Client: My target is a phage protein, and my minibinder covers a mostly helical surface with a hydrophobic middle and charged edges.

The target sequence is: MGNIPTPKANNFLEELKTIPHLIETLERDANLMSRSLVKSPQWSDMKVSGGVKQSQEDKNIKMLHMVSYYSDQIERLKDRRQEMANLIVQSMGICESHVLLTTYLDCDGDYERARERLNIGNRNKYFMFVRRGKESLELILKNTN

The starting binder is: DDDDDEFTDEEYRRAYRYLLRFAREFFRRFIRRLLRRADSRDDRRRVRRAIRKAYRRLDRMLRRLERAFEERR

In silico complex, binder last:
Amino acid sequence: MGNIPTPKANNFLEELKTIPHLIETLERDANLMSRSLVKSPQWSDMKVSGGVKQSQEDKNIKMLHMVSYYSDQIERLKDRRQEMANLIVQSMGICESHVLLTTYLDCDGDYERARERLNIGNRNKYFMFVRRGKESLELILKNTN
Amino acid sequence: DDDDDEFTDEEYRRAYRYLLRFAREFFRRFIRRLLRRADSRDDRRRVRRAIRKAYRRLDRMLRRLERAFEERR
């Protein structure tokens, strides 16, 4: 084989792969929570009791804080995604960057789906480019610590 | 065969267009964050330096993309 080991690049790419799923999940949860606040008539029904009225305001405040927390986490993940993508772009040629970002960011690590989207019919060519990209990324990751 | 070990002109062109989208999104997000900090009354000199740094990064990225495309022509 003659290729160098790429453990840092592999860990980096696994993190990159998970970020779109985390964002999608948090966006879905935040959206459902926001809709529950706006459209639930139970807020109105529960205010009939005086003690329940104070409890309902506390529940509303807690839910708004949770929505804000999800929004902050989503923005942090989007920033992390962009930072990781920029490191890939800066560490290798544009074609290797395109191959890695398509594979791990757009296609969830599905090599066959990514190869099809990239329109690279030769499997050996595709995997060679993935390997070259990982080796370039590994060198940068070693040097940034 | 050279085609097996190298990207074709079409593959370079696709990579260039793809990475232009990433460069634009990076610029958009970074400037938005800097403007949000300016609204929070951060030092104007610090904000201007950060904006110039962002433009330099974008310019370097665009020059790298242009060189890679021209070298394949």
């Amino acid at each position: 084989m003659g290729n160098i080991p790429t453990p840092k690049a592999n860990n980096f790419l696994e993190e990159l792969k998970t970020i779109p799923h985390l964002i999608e999940t948090l966006e879905r949860d935040a959206n459902l929570m926001s809709r529950s606040l706006v459209k639930s008539p139970q807020w109105s029904d529960m205010k009939v009791s005086g003690g329940v009225k104070q409890s309902q305001e506390d529940k509303n405040i807690k839910m708004l804080h949770m929505v804000s927390y999800y929004s902050d986490q989503i923005e942090r993940l989007k920033d992390r995604r962009q930072e990781m993508a920029n490191l890939i772009v800066q560490s290798m040629g544009i074609c290797e960057s395109h191959v890695l970002l398509t594979t791990y960011l757009d296609c969830d690590g599905d090599y066959e789906r990514a190869r099809e989207r990239l329109n690279i019919g030769n499997r050996n060519k595709y995997f060679m480019f993935v390997r070259r990209g990982k080796e370039s990324l590994e060198l940068i990751l070693k040097n940034t610590n | 065969d050279d085609d097996d070990d190298e990207f074709t002109d079409e593959e370079y062109r696709r990579a260039y267009r793809y990475l232009l989208r990433f460069a634009r999104e990076f610029f958009r997000r970074f400037i938005r964050r800097l403007l949000r900090r300016a609204d929070s009354r951060d030092d104007r000199r610090r904000v201007r330096r950060a904006i110039r740094k962002a433009y330099r990064r974008l310019d370097r990225m665009l020059r790298r993309l242009e060189r890679a495309f021209e070298e394949r022509r």

Consultant: Every structure and binding verdict here comes from computation, with no experiment behind it. The binder's first helix lies across target I94, C95 and H98 and runs on toward the acidic E75 and D79. Its N-terminal loop meets target K125, M128, F129 and R132, while its second helix touches I94. Each candidate is compared with the parent sequence, the best design so far.

Client: Binder A15 nestles against target I94, C95 and H98. What does A15->L do?

Consultant: It is expected to reduce affinity sharply, and no reliable bound arrangement emerges. Leucine is probably too bulky for a spot where the helix lies so close to the target.

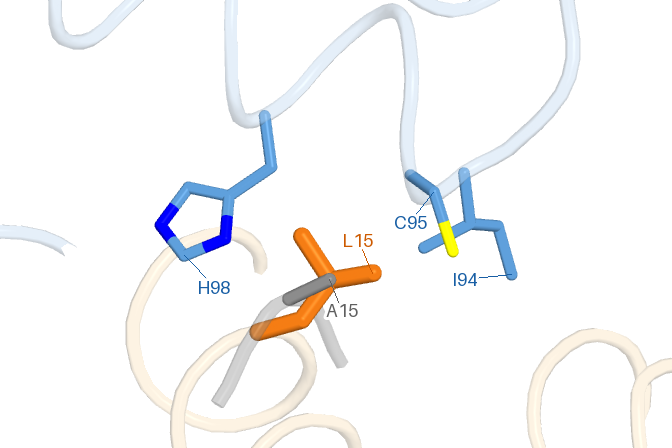
A15->L beside target I94, C95 and H98, with the old side chain gray, the new one orange and target residues blue. Throughout, dashed lines are the polar contacts of just the one model drawn; some don't hold up in repeat predictions, and the text doesn't count them.

Client: What about D4->P + R46->E + A68->K + R72->E? D4 grazes target N122, K125 and M128, and the others make no lasting contact.

Consultant: Together they are expected to enhance affinity, and this becomes the parent sequence. K68 hydrogen-bonds to the backbone of target V89 and M92 and leans on I94. E72 meets G93 and hydrogen-bonds to the I94 backbone, while binder F69 also reaches I94. P4 stays peripheral and E46 makes no contact. Anchoring the second helix plausibly explains the gain, though no mutation is isolated.

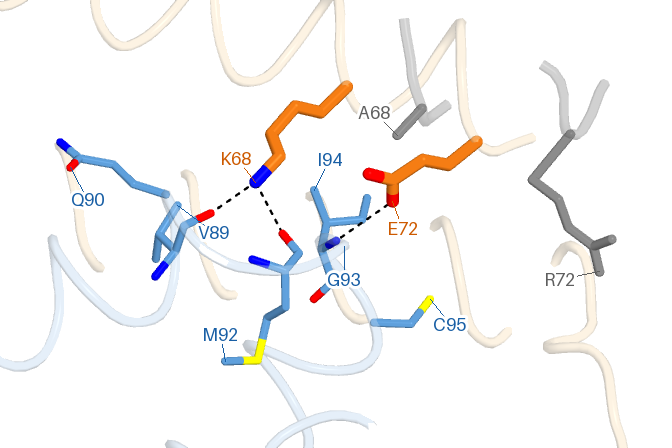
A68->K + R72->E near target V89, M92, G93 and I94.

Client: And A15->L + F26->I? A15 still sits against target I94, C95 and H98, and F26 rests on Q82.

Consultant: A large reduction in affinity is expected, with no dependable placement of the binder. Leucine at 15 was enough for that earlier, so we learn little about I26.

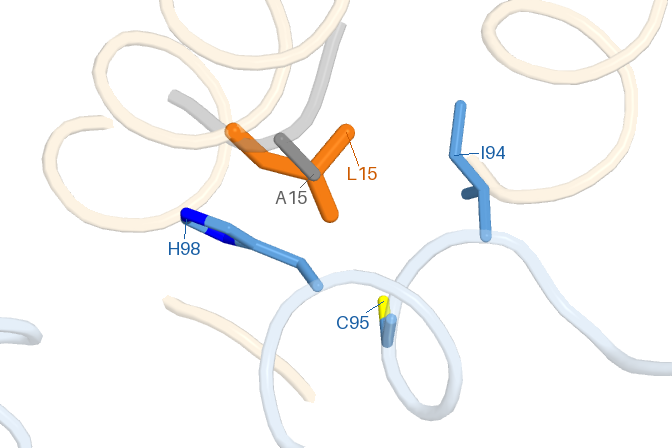
A15->L with target I94, C95 and H98.

Client: Take P4->Q + A15->E + L65->M + E72->V. P4 brushes target K125, M128 and F129, A15 adjoins I94, C95 and H98, L65 has no regular contact, and E72 holds G93 and I94.

Consultant: This candidate is expected to reduce affinity greatly, and its binding position is uncertain. I suspect a larger, charged residue fits poorly at 15, but losing the E72 hydrogen bond could contribute.

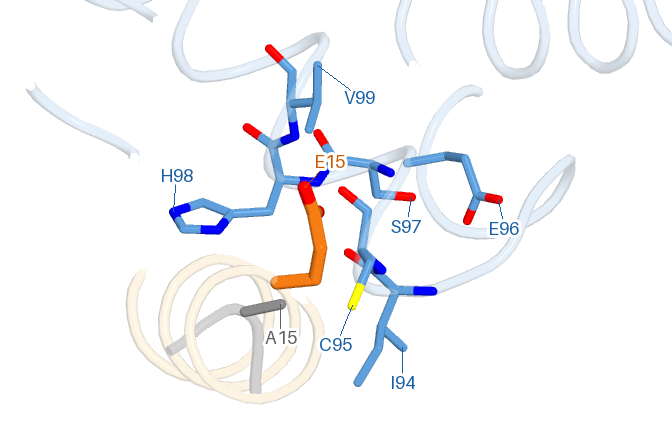
A15->E, with the variant laid onto the earlier design's pose, near target I94, C95 and H98.

Client: How about E6->Q + R14->F + Y16->D + F22->Y? E6's backbone bonds to target K125, R14 skims H98 and R117 through N119, Y16 grazes I94, and F22 lies on Q82 and A85.

Consultant: Affinity is expected to fall steeply, and no trustworthy complex forms. A new charge near I94 or an added hydroxyl at 22 might be unwelcome, but the causes cannot be separated.

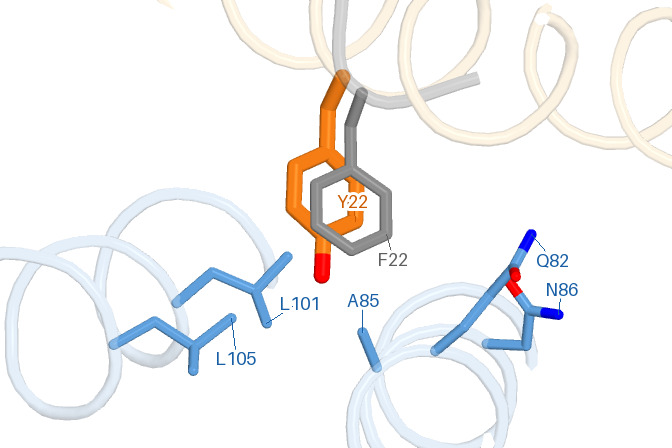
F22->Y near target Q82, A85, L101 and L105.

Client: Binder R33 forms salt bridges with target E75 and D79, and E72 holds G93 and I94. What follows from R33->H + E72->I?

Consultant: The pair is expected to reduce affinity. Neither new residue keeps hold of the target, and the K68 backbone bonds and F69 contact disappear too. Binder R32 picks up E75, but the second helix's loosened grip may outweigh that.

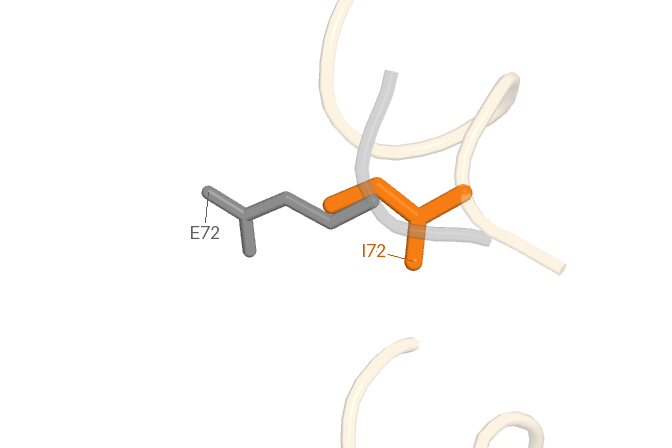
E72->I, with the old binder laid onto the new pose and no target residue close enough to draw.

Client: Consider D3->G + E6->Y + A15->G + F26->L. D3 grazes target K125, E6's backbone bonds to it, A15 meets I94, C95 and H98, and F26 meets Q82.

Consultant: Expected affinity is about unchanged, so the parent sequence stays. G3 still grazes K125, Y6 keeps the bond, which needs no particular side chain, and L26 still reaches Q82. G15 only brushes I94 and H98, suggesting that this position tolerates shrinking better than growing.

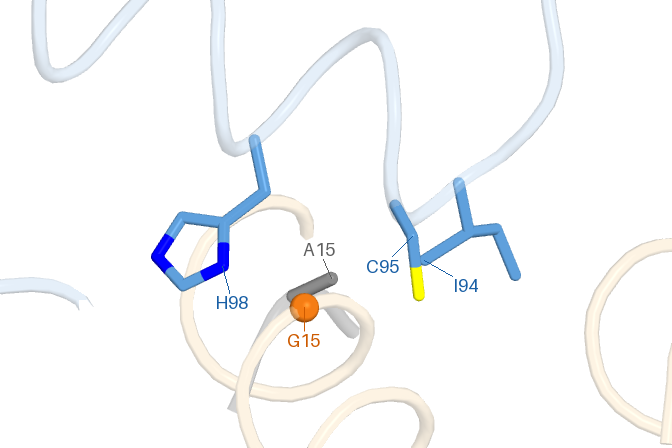
A15->G beside target I94, C95 and H98.

Client: What of D5->R + R29->E + K68->R + E72->V? D5's backbone bonds to target R132, while R29 pairs with E75 and D79 and touches K78. K68 and E72 grip the stretch from V89 to I94.

Consultant: Here the mutations are expected to reduce affinity. R5 keeps its backbone bond and touches M128, but E29 puts a negative charge beside target E75. R68 touches I94 without the hydrogen bonds, and V72 loses contact. Both repulsion and lost anchoring probably matter.

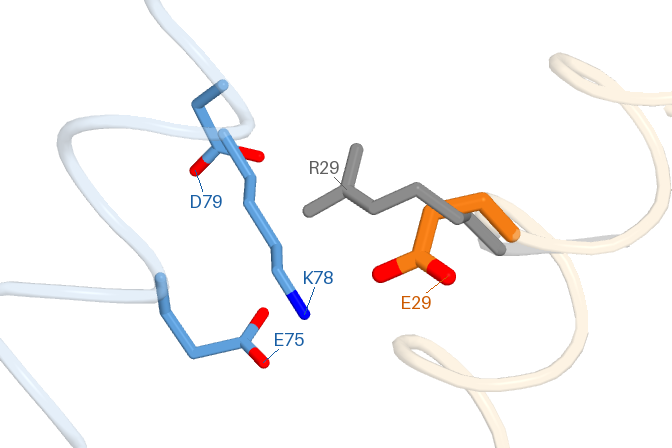
R29->E with target E75, K78 and D79.

Client: Binder D1 has no lasting contact. Does D1->S matter?

Consultant: No real change in affinity is expected. Serine also stays clear of the target, as one might expect at a loose chain end.

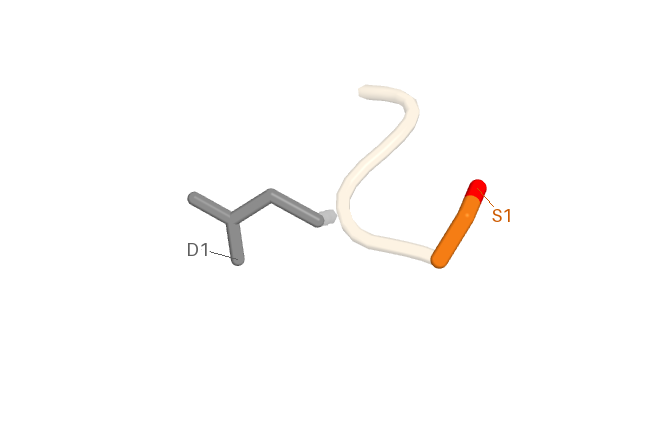
D1->S, with no target residue near enough to show.

Client: Then E11->Q + R14->A + F26->S + E72->M? E11 forms a salt bridge with target K125, R14 skims H98 and R117 through N119, F26 rests on Q82, and E72 holds G93 and I94.

Consultant: This should leave predicted affinity roughly level, and the parent sequence stands. Q11 hydrogen-bonds to K125 and the N119 backbone, while S26 keeps Q82 and bonds to N86. A14 merely grazes H98, and M72 loses contact. The new polar bonds may offset that loss.

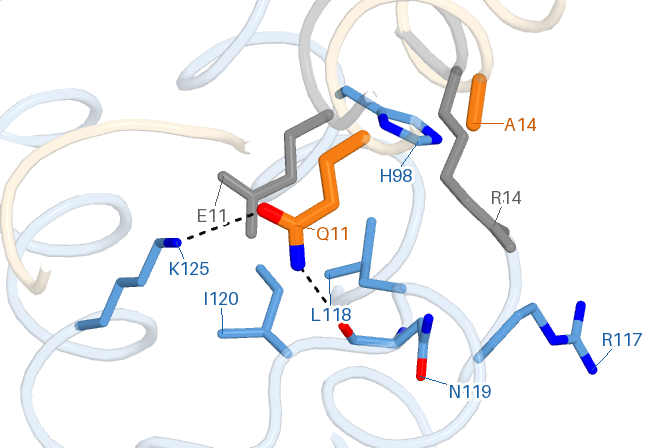
E11->Q + R14->A near target H98, N119 and K125.

Client: Binder F7 lies against target C95, E96 and F129, with E72 at G93 and I94. How does F7->M + E72->L fare?

Consultant: Reduced affinity is expected. M7 keeps C95 and F129 but not E96, and L72 leaves the target. The loop also loses its bonds from binder D2 to K125 and D5 to R132. Leucine cannot make glutamate's side-chain hydrogen bond, which is probably part of the cost.

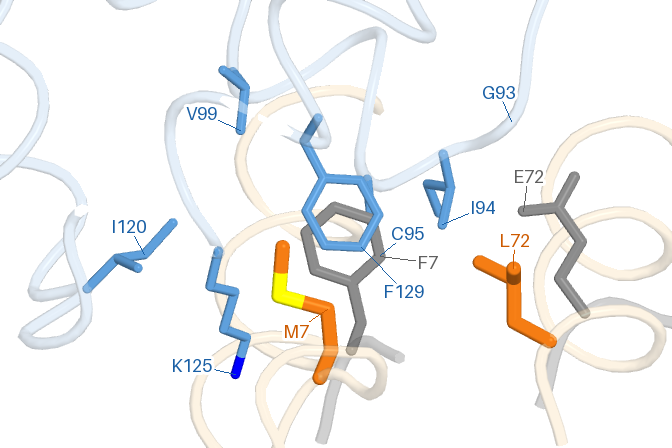
F7->M + E72->L with target G93, I94, C95 and F129.

Client: What about R14->A alone, given arginine's light contact with target H98 and R117 through N119?

Consultant: Affinity is expected to stay much the same, and the mutation is not kept. Alanine still brushes H98, so the long charged side chain seems to add little.

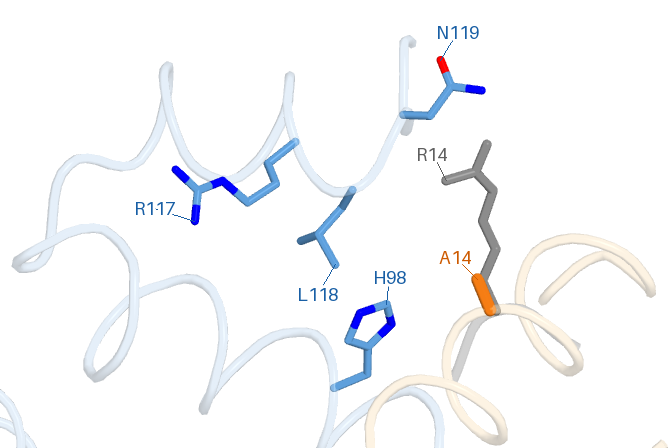
R14->A near target H98, R117, L118 and N119.

Client: And F22->N + F26->L? Both old rings touch target Q82, and F22 also covers A85.

Consultant: That is expected to reduce affinity. N22 only skims Q82, A85 and V89, while L26 meets Q82 and N86. Since L26 appeared in a neutral candidate, the likelier cause is polar asparagine facing a largely hydrophobic patch.

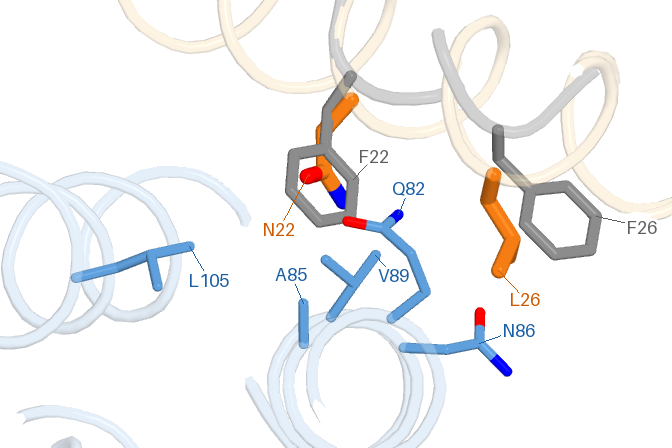
F22->N + F26->L with target Q82, A85, N86 and V89.

Client: Binder L62, in the second helix, has no regular target contact. What does L62->V give?

Consultant: Essentially the same expected affinity. Valine makes no contact either, and the parent sequence remains.

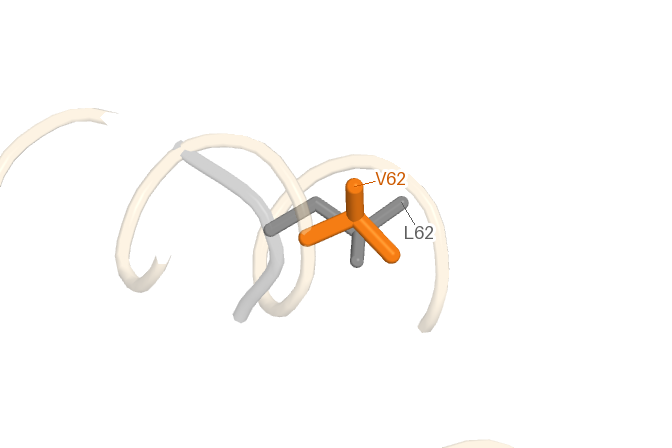
L62->V, with no target residue within drawing range.

Client: Suppose F7->P + E11->Q + R14->A + F22->L. F7 touches target C95, E96 and F129, E11 pairs with K125, R14 skims the H98 and N119 area, and F22 covers Q82 and A85.

Consultant: The combination is expected to enhance affinity and becomes the parent sequence. P7 retains C95 and F129, Q11 hydrogen-bonds to K125, and A14 brushes H98. L22 lightly touches A85 and L101, while binder F26 gains A85. Proline may stiffen the loop, and leucine may let the helix settle. R14->A was neutral alone, but the others cannot be credited individually.

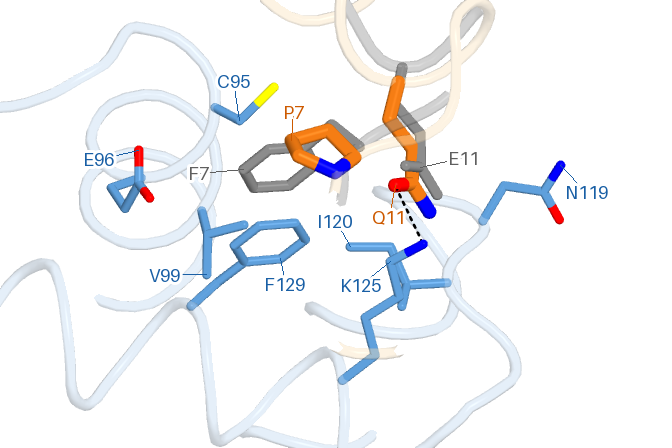
F7->P + E11->Q near target C95, N119, K125 and F129.

Client: How does L22->F + F26->V + F69->W + E72->D compare? L22 grazes target A85 and L101, F26 covers Q82 and A85, F69 touches I94, and E72 holds G93 and I94.

Consultant: It is expected to reduce affinity. F22 meets A85, V26 keeps only Q82, and W69 stays on I94. D72 loses contact despite keeping the charge, so glutamate's extra reach may matter, although the other mutations could share the blame.

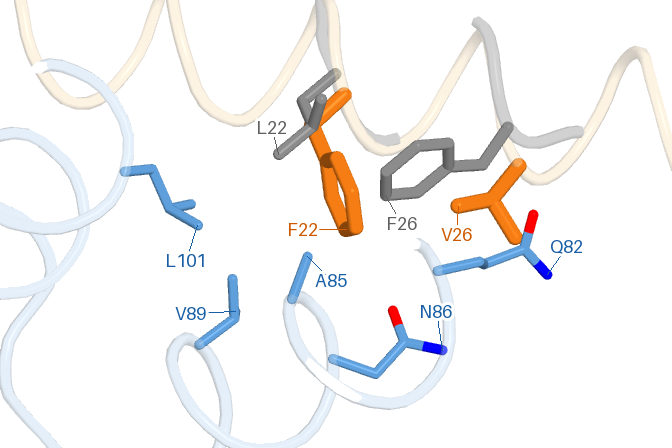
L22->F + F26->V with target Q82, A85, V89 and L101.

Client: Binder R64 just grazes target Q90. What about R64->L?

Consultant: This single mutation is expected to enhance affinity greatly, and it joins the parent sequence. Yet L64 also only grazes Q90. Farther off, binder R33 gains a salt bridge with E75, and R29 loses a bond to that residue's backbone. The contacts do not explain so large a gain.

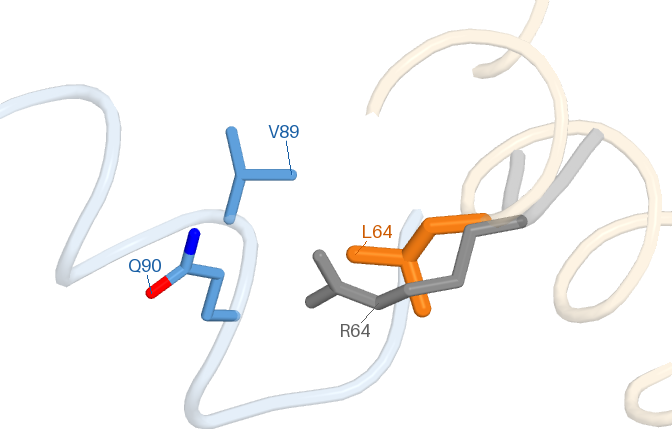
R64->L beside target V89 and Q90.

Client: What happens with F30->E + R33->H? F30 has no lasting contact, and R33 forms salt bridges with target E75 and D79.

Consultant: Enhanced affinity is expected, so both are carried forward. E30 lies against target Q82 and hydrogen-bonds to it, H33 touches E75 without the salt bridges, and binder M61 gains N86. The Q82 bond may be what helps, while R29 still serves the acidic pair. H33 appeared earlier in a poorer candidate, but that one also lacked E72.

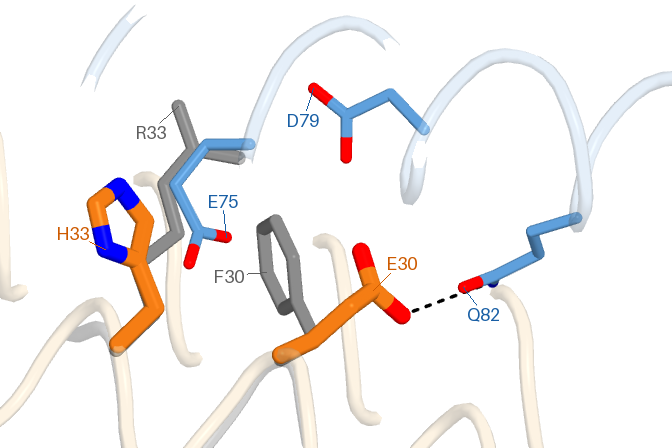
F30->E + R33->H with target E75, D79 and Q82.

Client: Which design comes out best overall?

Consultant: That last one. Its modelled interface is confident, and its expected affinity is far above the start's. It carries D4->P + F7->P + E11->Q + R14->A + F22->L + F30->E + R33->H + R46->E + R64->L + A68->K + R72->E.

Its sequence is: DDDPDEPTDEQYRAAYRYLLRLAREFFRREIRHLLRRADSRDDRREVRRAIRKAYRRLDRMLRLLERKFEEER

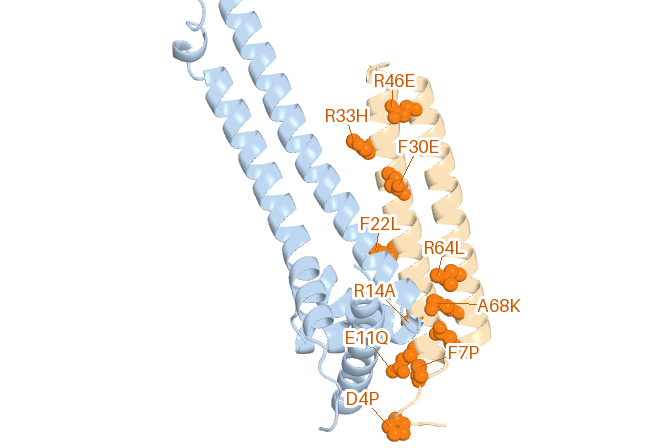
The whole final complex, with the target pale blue, the binder pale orange and side chains that differ from the start as orange spheres.

Client: So what does this target want from a binder?

Consultant: The predictions favor hydrophobic cover around target I94 from binder Y12, L19 and F69, with a small residue at 15. Binder Y18 lies over H98 and L101 and hydrogen-bonds to D106. On the second helix, they favor K68 and E72 for bonding to the target's backbone, and leucine at 64 for reasons that remain unclear.

At one end, binder R29 complements target E75 and D79, with F26 and E30 meeting Q82. At the other, the backbone of binder D5 and E6 holds R132 and K125, P7 sits against C95 and F129, and Q11 bonds to K125. Positions 1, 14 and 62 look tolerant.

Above all, the predictions argue against bulk at 15. Less firmly, because these mutations came in groups, they disfavor a polar side chain at 22, negative charge at 29, and a shorter or hydrophobic replacement for E72.